Design review of a minibinder against Cas2

The starting design is a 93-residue helical minibinder that lays its second and third helices across the β-strands of the CRISPR-associated endoribonuclease Cas2. Every structure and outcome here is computed, and no binding has been measured.

Target sequence: MYIILVYDIQVERVAKVCKYLRQHLNWIQNSVFEGQLTKAQFARVKSGLAALTDPEKDSIIIYQLRDARWMNKEVMGVDKNPATNLL

Starting binder: NALRVYRAQLKLIADFRKAAAKVKNKKHLEQGAAVTEISAKYVKDNPDEDSILSAIGIAQHLKQMLSGKYPKQAKAIKKFYDDIIALDRQLLQ

Co-folded model of the target and the binder:
Amino acid sequence: MYIILVYDIQVERVAKVCKYLRQHLNWIQNSVFEGQLTKAQFARVKSGLAALTDPEKDSIIIYQLRDARWMNKEVMGVDKNPATNLL
Amino acid sequence: NALRVYRAQLKLIADFRKAAAKVKNKKHLEQGAAVTEISAKYVKDNPDEDSILSAIGIAQHLKQMLSGKYPKQAKAIKKFYDDIIALDRQLLQ
């Protein structure tokens, strides 16, 4: 699966999150990562992000390309935009 | 043709970035442009139906999210994403 990850993380955690994501994905610009992951790799990345973030204050949006039939957006933490699947 | 659609989308994205640069609190507009460009490049390299539908879904979400965050620019944001989506739909035919 090919993913695009966008985040809004509190300043006290953002450096660790960025360092973690650089190990798994390609950095595009501040708060934007992309890359090809297997299902197992994606599950590990989500688990690591959950350990590094505060679900009450941080927001992560994960877009999936190629898997539109299954899911095209996943939100971890605060959903700052509740709009959902518009296919 | 996937390459022609991609080139048209890059022009739209470049214009969107120019407009976004003039907006206070432009962070989310710049993120939206980046996501849109990543999506467009992926479809250019992988022009299958699932990839195109995914890109349309992403653009539809960004349209709704960003037009809500930037009410003063909402009309321009909606037009931009509608034009991106229309180009992607040409590839489905």
């Amino acid at each position: 699966m090919y993913i695009i990850l966008v985040y809004d993380i509190q300043v006290e955690r953002v450096a660790k999150v960025c360092k973690y994501l650089r190990q798994h994905l390609n950095w595009i610009q501040n708060s934007v990562f992309e890359g090809q992951l297997t299902k197992a790799q994606f599950a590990r990345v989500k688990s690591g992000l959950a350990a590094l973030t505060d679900p009450e204050k941080d927001s992560i949006i994960i877009y999936q390309l190629r898997d539109a039939r299954w899911m095209n957006k996943e939100v971890m933490g605060v959903d700052k935009n509740p709009a959902t699947n518009l296919l | 043709n996937a390459l022609r659609v991609y080139r048209a989308q890059l022009k739209l994205i470049a214009d969107f970035r120019k407009a976004a640069a003039k907006v206070k609190n432009k962070k989310h507009l710049e993120q939206g442009a980046a996501v849109t460009e990543i999506s467009a490049k992926y479809v250019k390299d992988n022009p299958d139906e699932d990839s195109i539908l995914s890109a349309i879904g992403i653009a539809q979400h960004l349209k709704q999210m960003l037009s809500g965050k930037y009410p003063k620019q909402a009309k321009a944001i909606k037009k931009f994403y509608d034009d991106i989506i229309a180009l992607d739909r040409q590839l489905l035919q």

On binder helix 2, Q31, A34, V35 and I38 cover a largely nonpolar patch formed by target I4, V6, I28, Q29, V32, E34 and Y63. At one end, binder K27 forms a salt bridge with target D8, and at the other, binder Y42 rests on target Y2 and L65.

On helix 3, binder D50 lies against target R66, while binder S54 contacts target L65 and hydrogen-bonds to the target backbone at R66 and A68. Binder I58 sits on target Y63 and L65, and binder H61 hydrogen-bonds to target Y63 and leans on target K73. Farther along, binder Q64 and M65 meet target L86 and N81, respectively. Each variant is built on the best design so far and judged against it, and all replacements are in the binder.

1. Y42Q has a negative predicted effect, so the starting design stands. Glutamine still reaches target Y2 and L65, but a slim polar side chain probably covers this nonpolar pair less well than an aromatic ring does.

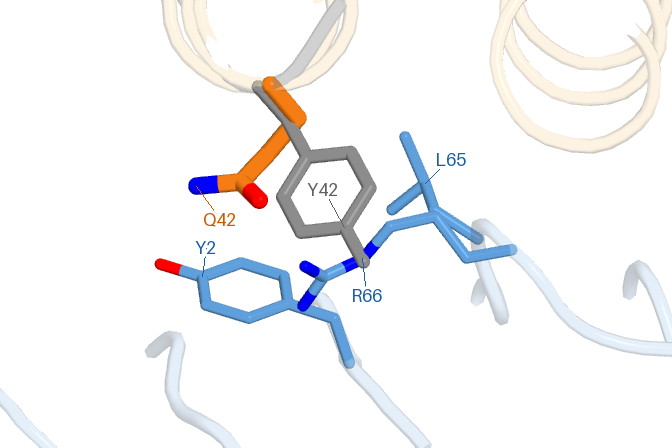
Y42Q beside target Y2, L65 and R66, with the old side chain in gray, the new one in orange and target residues in blue. Each close-up shows one of several predicted models, with close polar atoms joined by dashes; the text follows the consensus of the predictions, so the two can differ.

2. For L62Q, the predicted effect is positive, and the replacement is carried forward. The helix 3 leucine only grazes target Y63, whereas glutamine lies against it and forms a hydrogen bond. The gain plausibly comes from giving the tyrosine hydroxyl a polar partner, which leucine cannot provide.

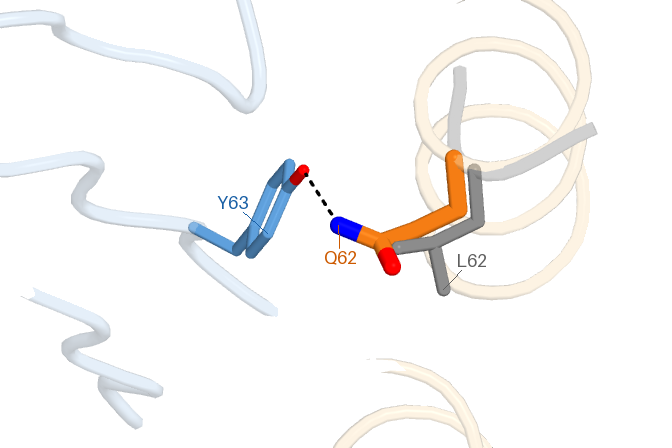
L62Q next to target Y63.

3. V35W+Y42L+D50Q has a strongly negative predicted effect and is dropped. Beforehand, binder V35 contacts target I4 and Y63, binder Y42 contacts target Y2 and L65, and binder D50 contacts target R66. The variant cannot be placed reliably on the target, so its contacts are unknown. Tryptophan may be too large for the valine's site, but the three replacements cannot be separated here.

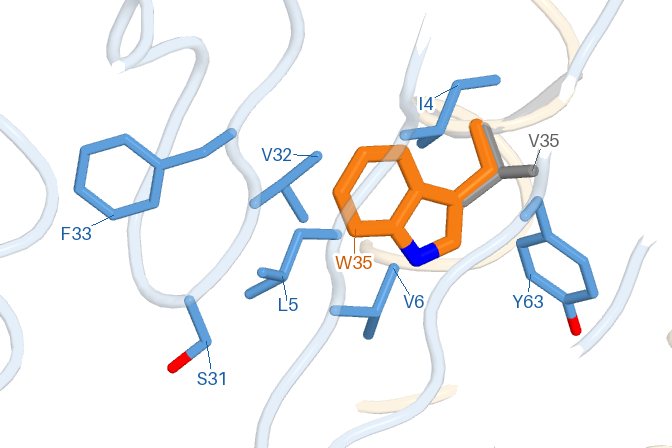
V35W, with the variant overlaid on the earlier design's pose, among target residues including I4, V6, V32 and Y63.

4. With Q31L the predicted effect is negative, and glutamine stays. On helix 2, leucine keeps the contact with target V6 but trades target V32 for S31. Elsewhere, binder H61 loses a hydrogen bond to target K73, and binder D48 gains a salt bridge with target R66. The site may suit a side chain with a polar tip, despite the neighboring valines.

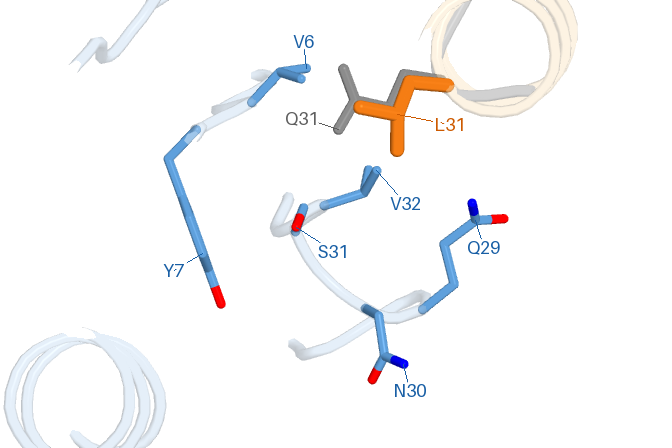
Q31L with target V6, Y7, S31 and V32 nearby.

5. The predicted effect of S39D+A55V+I58V is strongly negative, and none of it is kept. In the best design so far, binder S39 brushes target I4 and L65, binder A55 brushes target L65, and binder I58 sits on target Y63 and L65. No dependable arrangement of the complex emerges afterward. A charge beside nonpolar residues could be costly, as could the reshaped packing on helix 3, but neither cause is isolated.

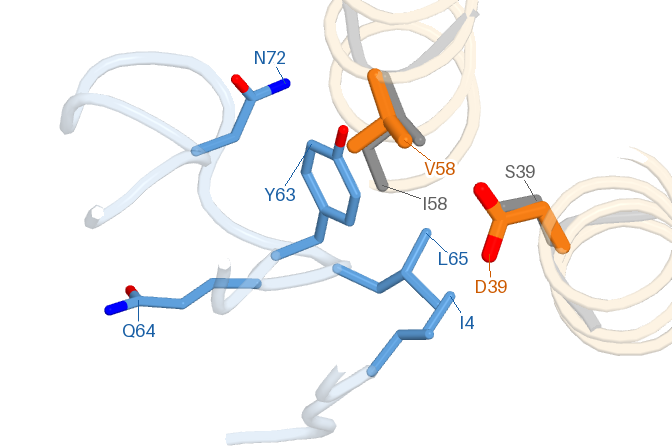
I58V and S39D, with the variant superimposed on the earlier design's pose, near target I4, Y63 and L65.

6. E30D is about neutral in its predicted effect and is not adopted. Both acids make only glancing contact with target Q29 from helix 2, so shortening the side chain probably costs little. A salt bridge appears between binder D48 and target R66 without an evident benefit.

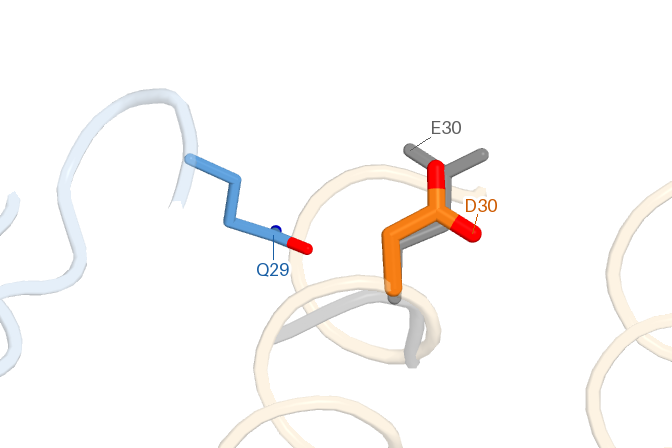
E30D beside target Q29.

7. I38V leaves the prediction essentially unchanged, and isoleucine remains. Valine contacts the same target residues, I4, I28 and E34, which suggests that a slightly smaller branched side chain is enough at this helix 2 position.

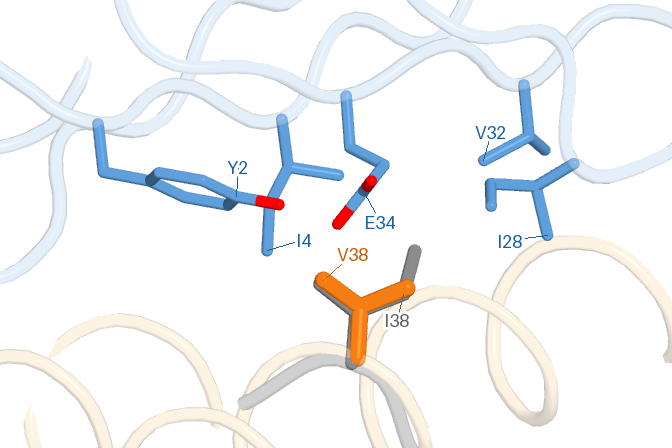
I38V among target Y2, I4, I28, V32 and E34.

8. S51Q+S54V+M65I, all on helix 3, has a negative predicted effect and is set aside. Binder Q51 turns a faint contact into packing and a hydrogen bond with the backbone of target R66. Binder V54 contacts target L65, W70 and M71, but the serine's hydrogen bonds to the target backbone at R66 and A68 disappear, along with a backbone hydrogen bond to target N72. Binder I65 only skims target I61 and N81, on which methionine rests. Nearby, binder N46 gains a hydrogen bond to target R66, and binder D50 shifts to target R69. The losses may outweigh the gains, though no single replacement can be blamed.

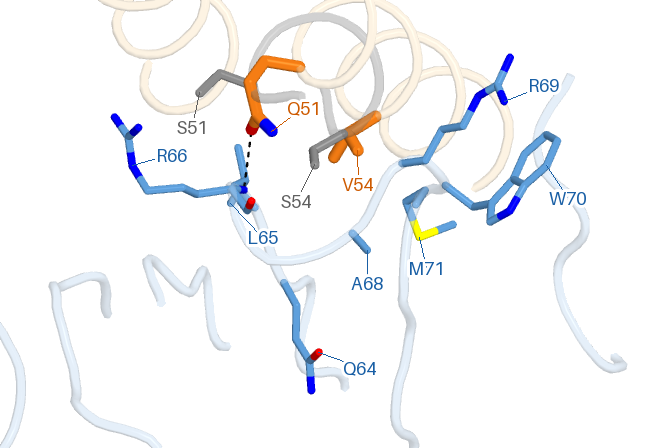
S54V and S51Q along the target stretch from Q64 to M71.

9. For Y42L alone, the predicted effect is negative, so tyrosine is retained. Leucine contacts target L65 and R66 but no longer reaches target Y2. Binder V35 also loses target Y63 and binder D50 loses target R66, while binder N46 and L53 pick up target R66 and W70. Nonpolar character alone seems insufficient without the ring's reach and flat face.

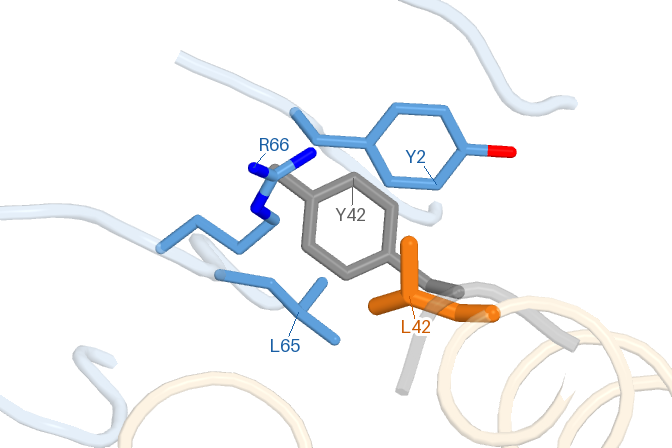
Y42L near target Y2, L65 and R66.

10. Y42Q, now in the design carrying L62Q, again has a negative predicted effect and is discarded. Glutamine keeps target Y2 and L65 and adds a hydrogen bond to target R66. That bond apparently does not make up for the missing ring.

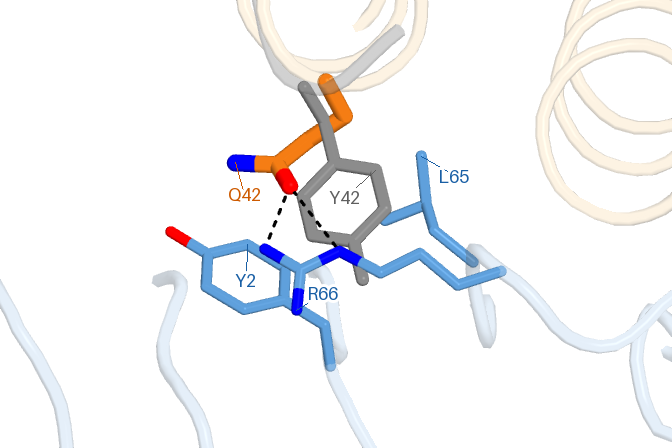
Y42Q with target Y2, L65 and R66 around it.

11. H28R has a positive predicted effect and joins L62Q in the best design so far. The helix 2 histidine hardly meets target D8, whereas arginine hydrogen-bonds to target S59 and forms a salt bridge with target D79. Its length and positive charge likely let it engage partners that histidine misses. Binder Q31 also gains a hydrogen bond to the backbone of target Y7, while binder H61 loses its bond to target K73.

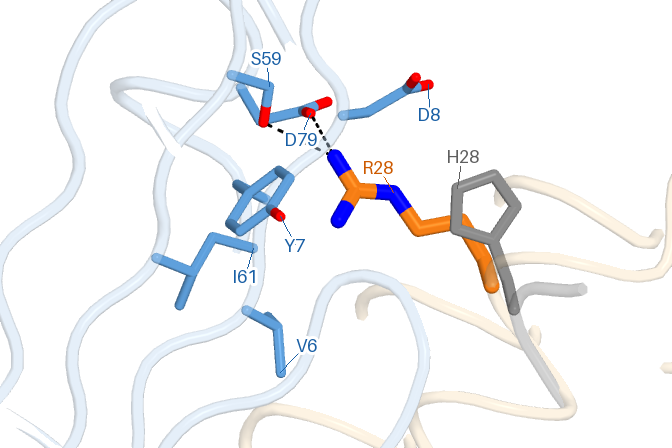
H28R amid target residues including D8, S59 and D79.

12. With A55I+I58M+Q60I, the predicted effect is strongly negative, and the variant is rejected. Binder position 55 stays marginal to target L65, and position 60 loses its faint contact with target L86. Binder M58 keeps target Y63 and L65 and extends to target I4, while binder V35 loses target I4 and Y63. Methionine may be crowding the valine, although the other two replacements could also contribute.

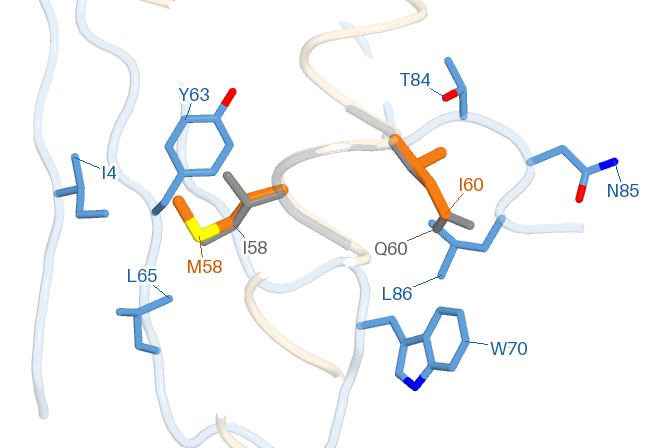
I58M and Q60I with target residues including I4, Y63, L65 and L86.

13. The predicted effect of S51N is negative, so serine stays. Either residue only brushes target L65 and R66 from helix 3, and the contacts do not explain the result.

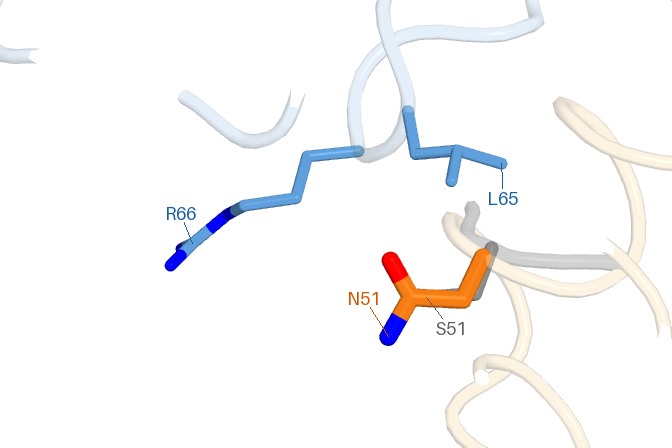
S51N beside target L65 and R66.

14. G32A gives a negative predicted effect and is not kept. Neither residue at this helix 2 position makes a persistent contact with the target, so the interface offers no direct explanation.

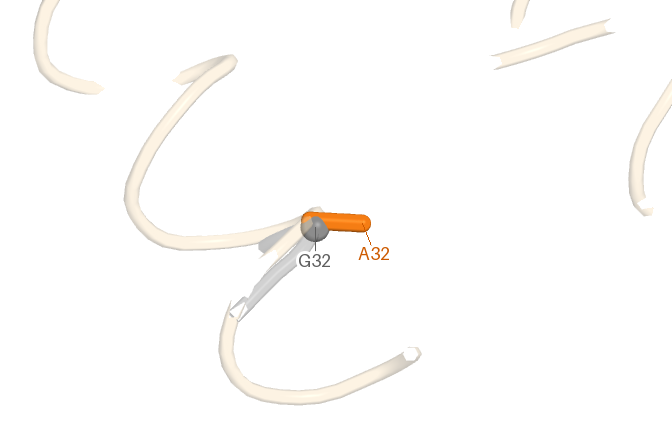
G32A, with no target residue close enough to be drawn.

15. For I58R, the predicted effect is strongly negative, and isoleucine stays. Arginine still lies on target Y63 and L65, but binder S54 loses its packing against target L65, as does binder Q62 against target Y63. Binder R28 gives up its hydrogen bond to target S59. New salt bridges, from binder R28 to target D8 and binder D48 to target R66, do not compensate. A long, charged side chain probably fits poorly on this nonpolar patch and unsettles its neighbors.

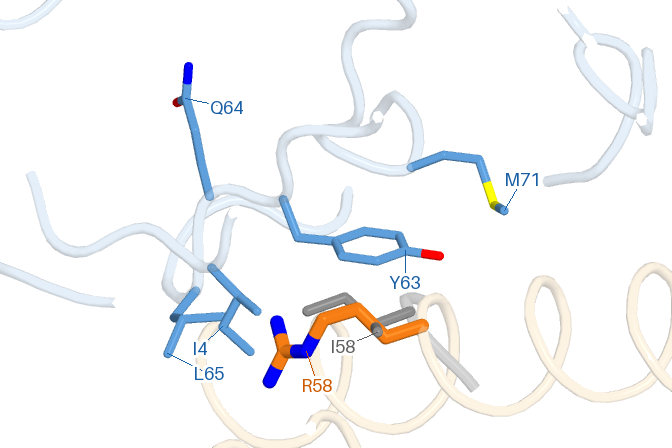
I58R near target I4, Y63, L65 and M71.

16. D50E has a roughly neutral predicted effect and is not taken up. Aspartate here only grazes target R66 and D67, while the longer glutamate lies against target R66, and binder S54 gains a backbone hydrogen bond to target N72. Closer contact with this target loop seems to add little by itself.

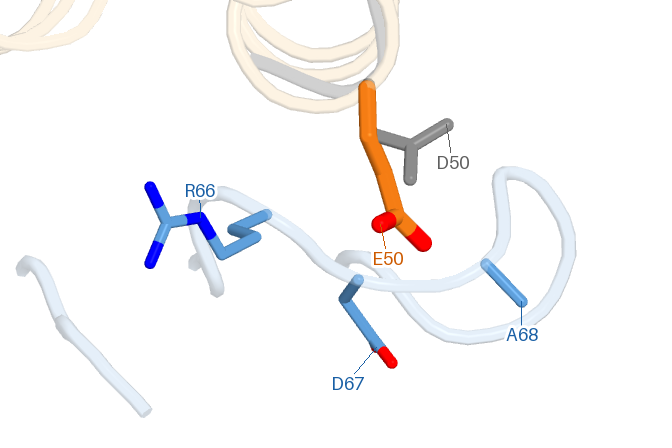
D50E next to target R66, D67 and A68.

17. I38Y has a strongly negative predicted effect and is dropped. Tyrosine retains target I4, I28 and E34 and adds a hydrogen bond to that glutamate, but binder A34 loses target V32. Since valine is tolerated here, the likely problem is bulk, with the ring keeping helix 2 from settling on the strands.

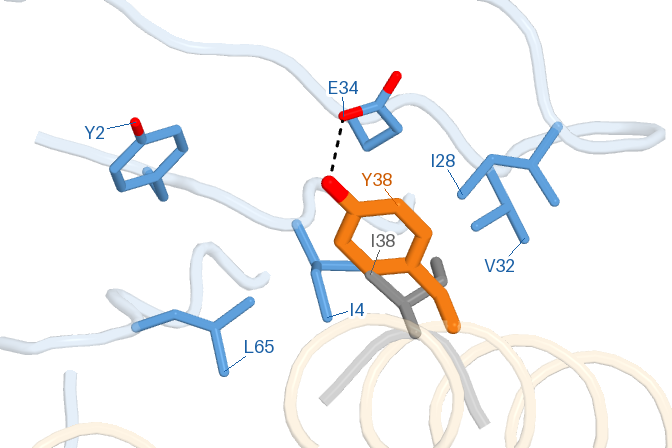
I38Y among target residues including I4, I28, V32 and E34.

18. For Y6R+E30D+D50E, the predicted effect is positive, and all three are carried forward. Binder D30 makes a backbone hydrogen bond with target Q29, which glutamate only skims, and binder E50 closes in on target R66. Binder position 6, on helix 1, has no lasting target contact before or after. E30D and D50E are each neutral alone, so the gain could come from Y6R or from the combination, and no variant tests Y6R separately.

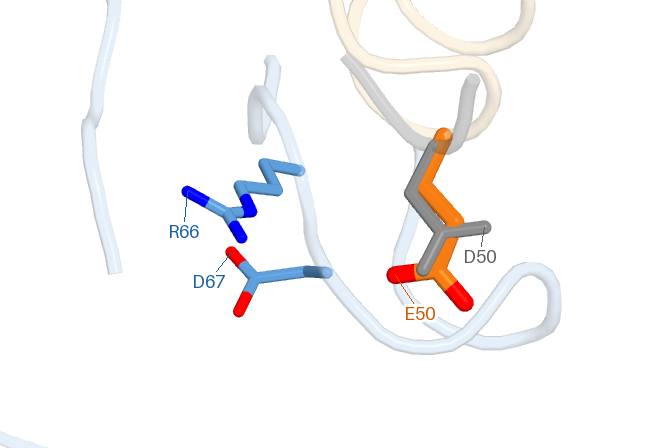
D50E beside target R66 and D67.

19. I58M by itself has a negative predicted effect and is not kept. Methionine adds target I4 to the isoleucine's contacts with target Y63 and L65, but binder V35 loses target I4 and binder I38 loses target E34. As in variant 12, a longer side chain here appears to intrude on the packing of helix 2.

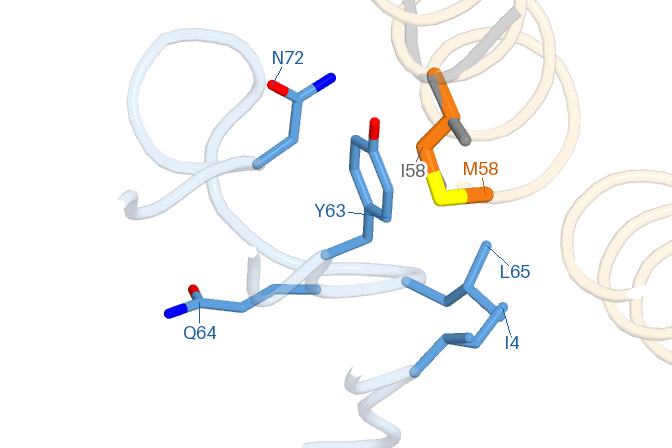
I58M near target I4, Y63 and L65.

The best design overall is variant 18, which carries Y6R+H28R+E30D+D50E+L62Q. Relative to the start, the combined predicted effect is strongly positive, and the interface is modelled with confidence.

Final binder: NALRVRRAQLKLIADFRKAAAKVKNKKRLDQGAAVTEISAKYVKDNPDEESILSAIGIAQHQKQMLSGKYPKQAKAIKKFYDDIIALDRQLLQ

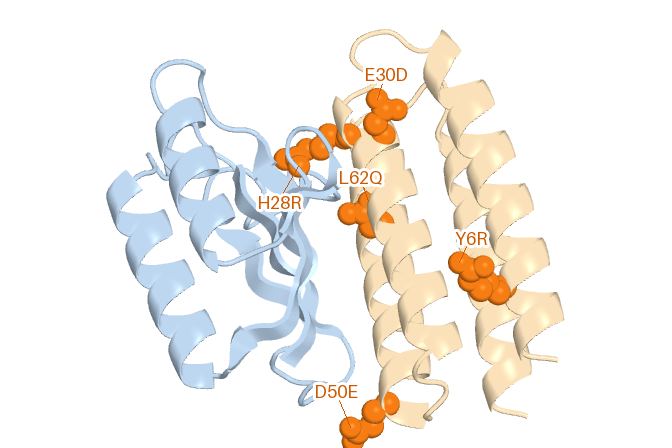
The whole final complex, with the target in pale blue, the binder in pale orange and side chains that differ from the start as orange spheres.

The predictions favor a closely fitted nonpolar center over target I4, Y63 and L65. Binder V35, I38 and I58 supply it with compact branched side chains, and valine also serves at position 38. Beside them, binder position 42 does better with a tyrosine spanning target Y2 and L65 than with glutamine or leucine.

Around that center, they favor polar side chains that reach specific partners, most clearly binder Q62 for target Y63 and binder R28 for target S59 and D79. The final model also has hydrogen bonds from binder Q31 to target Y7 and S31, binder S54 to the backbone of target R66, and binder H61 to target Y63. Binder K27, D48 and K69 form salt bridges with target D8, R66 and D79, respectively.

The predictions argue against a bulky ring at binder position 38, a long or charged side chain at 58 and leucine at 31. They also prefer binder G32 and S51 to the slightly larger residues tried alone there, for reasons the contacts leave open. On this target, an added contact is no assurance of better predicted binding, especially when it disturbs the central packing.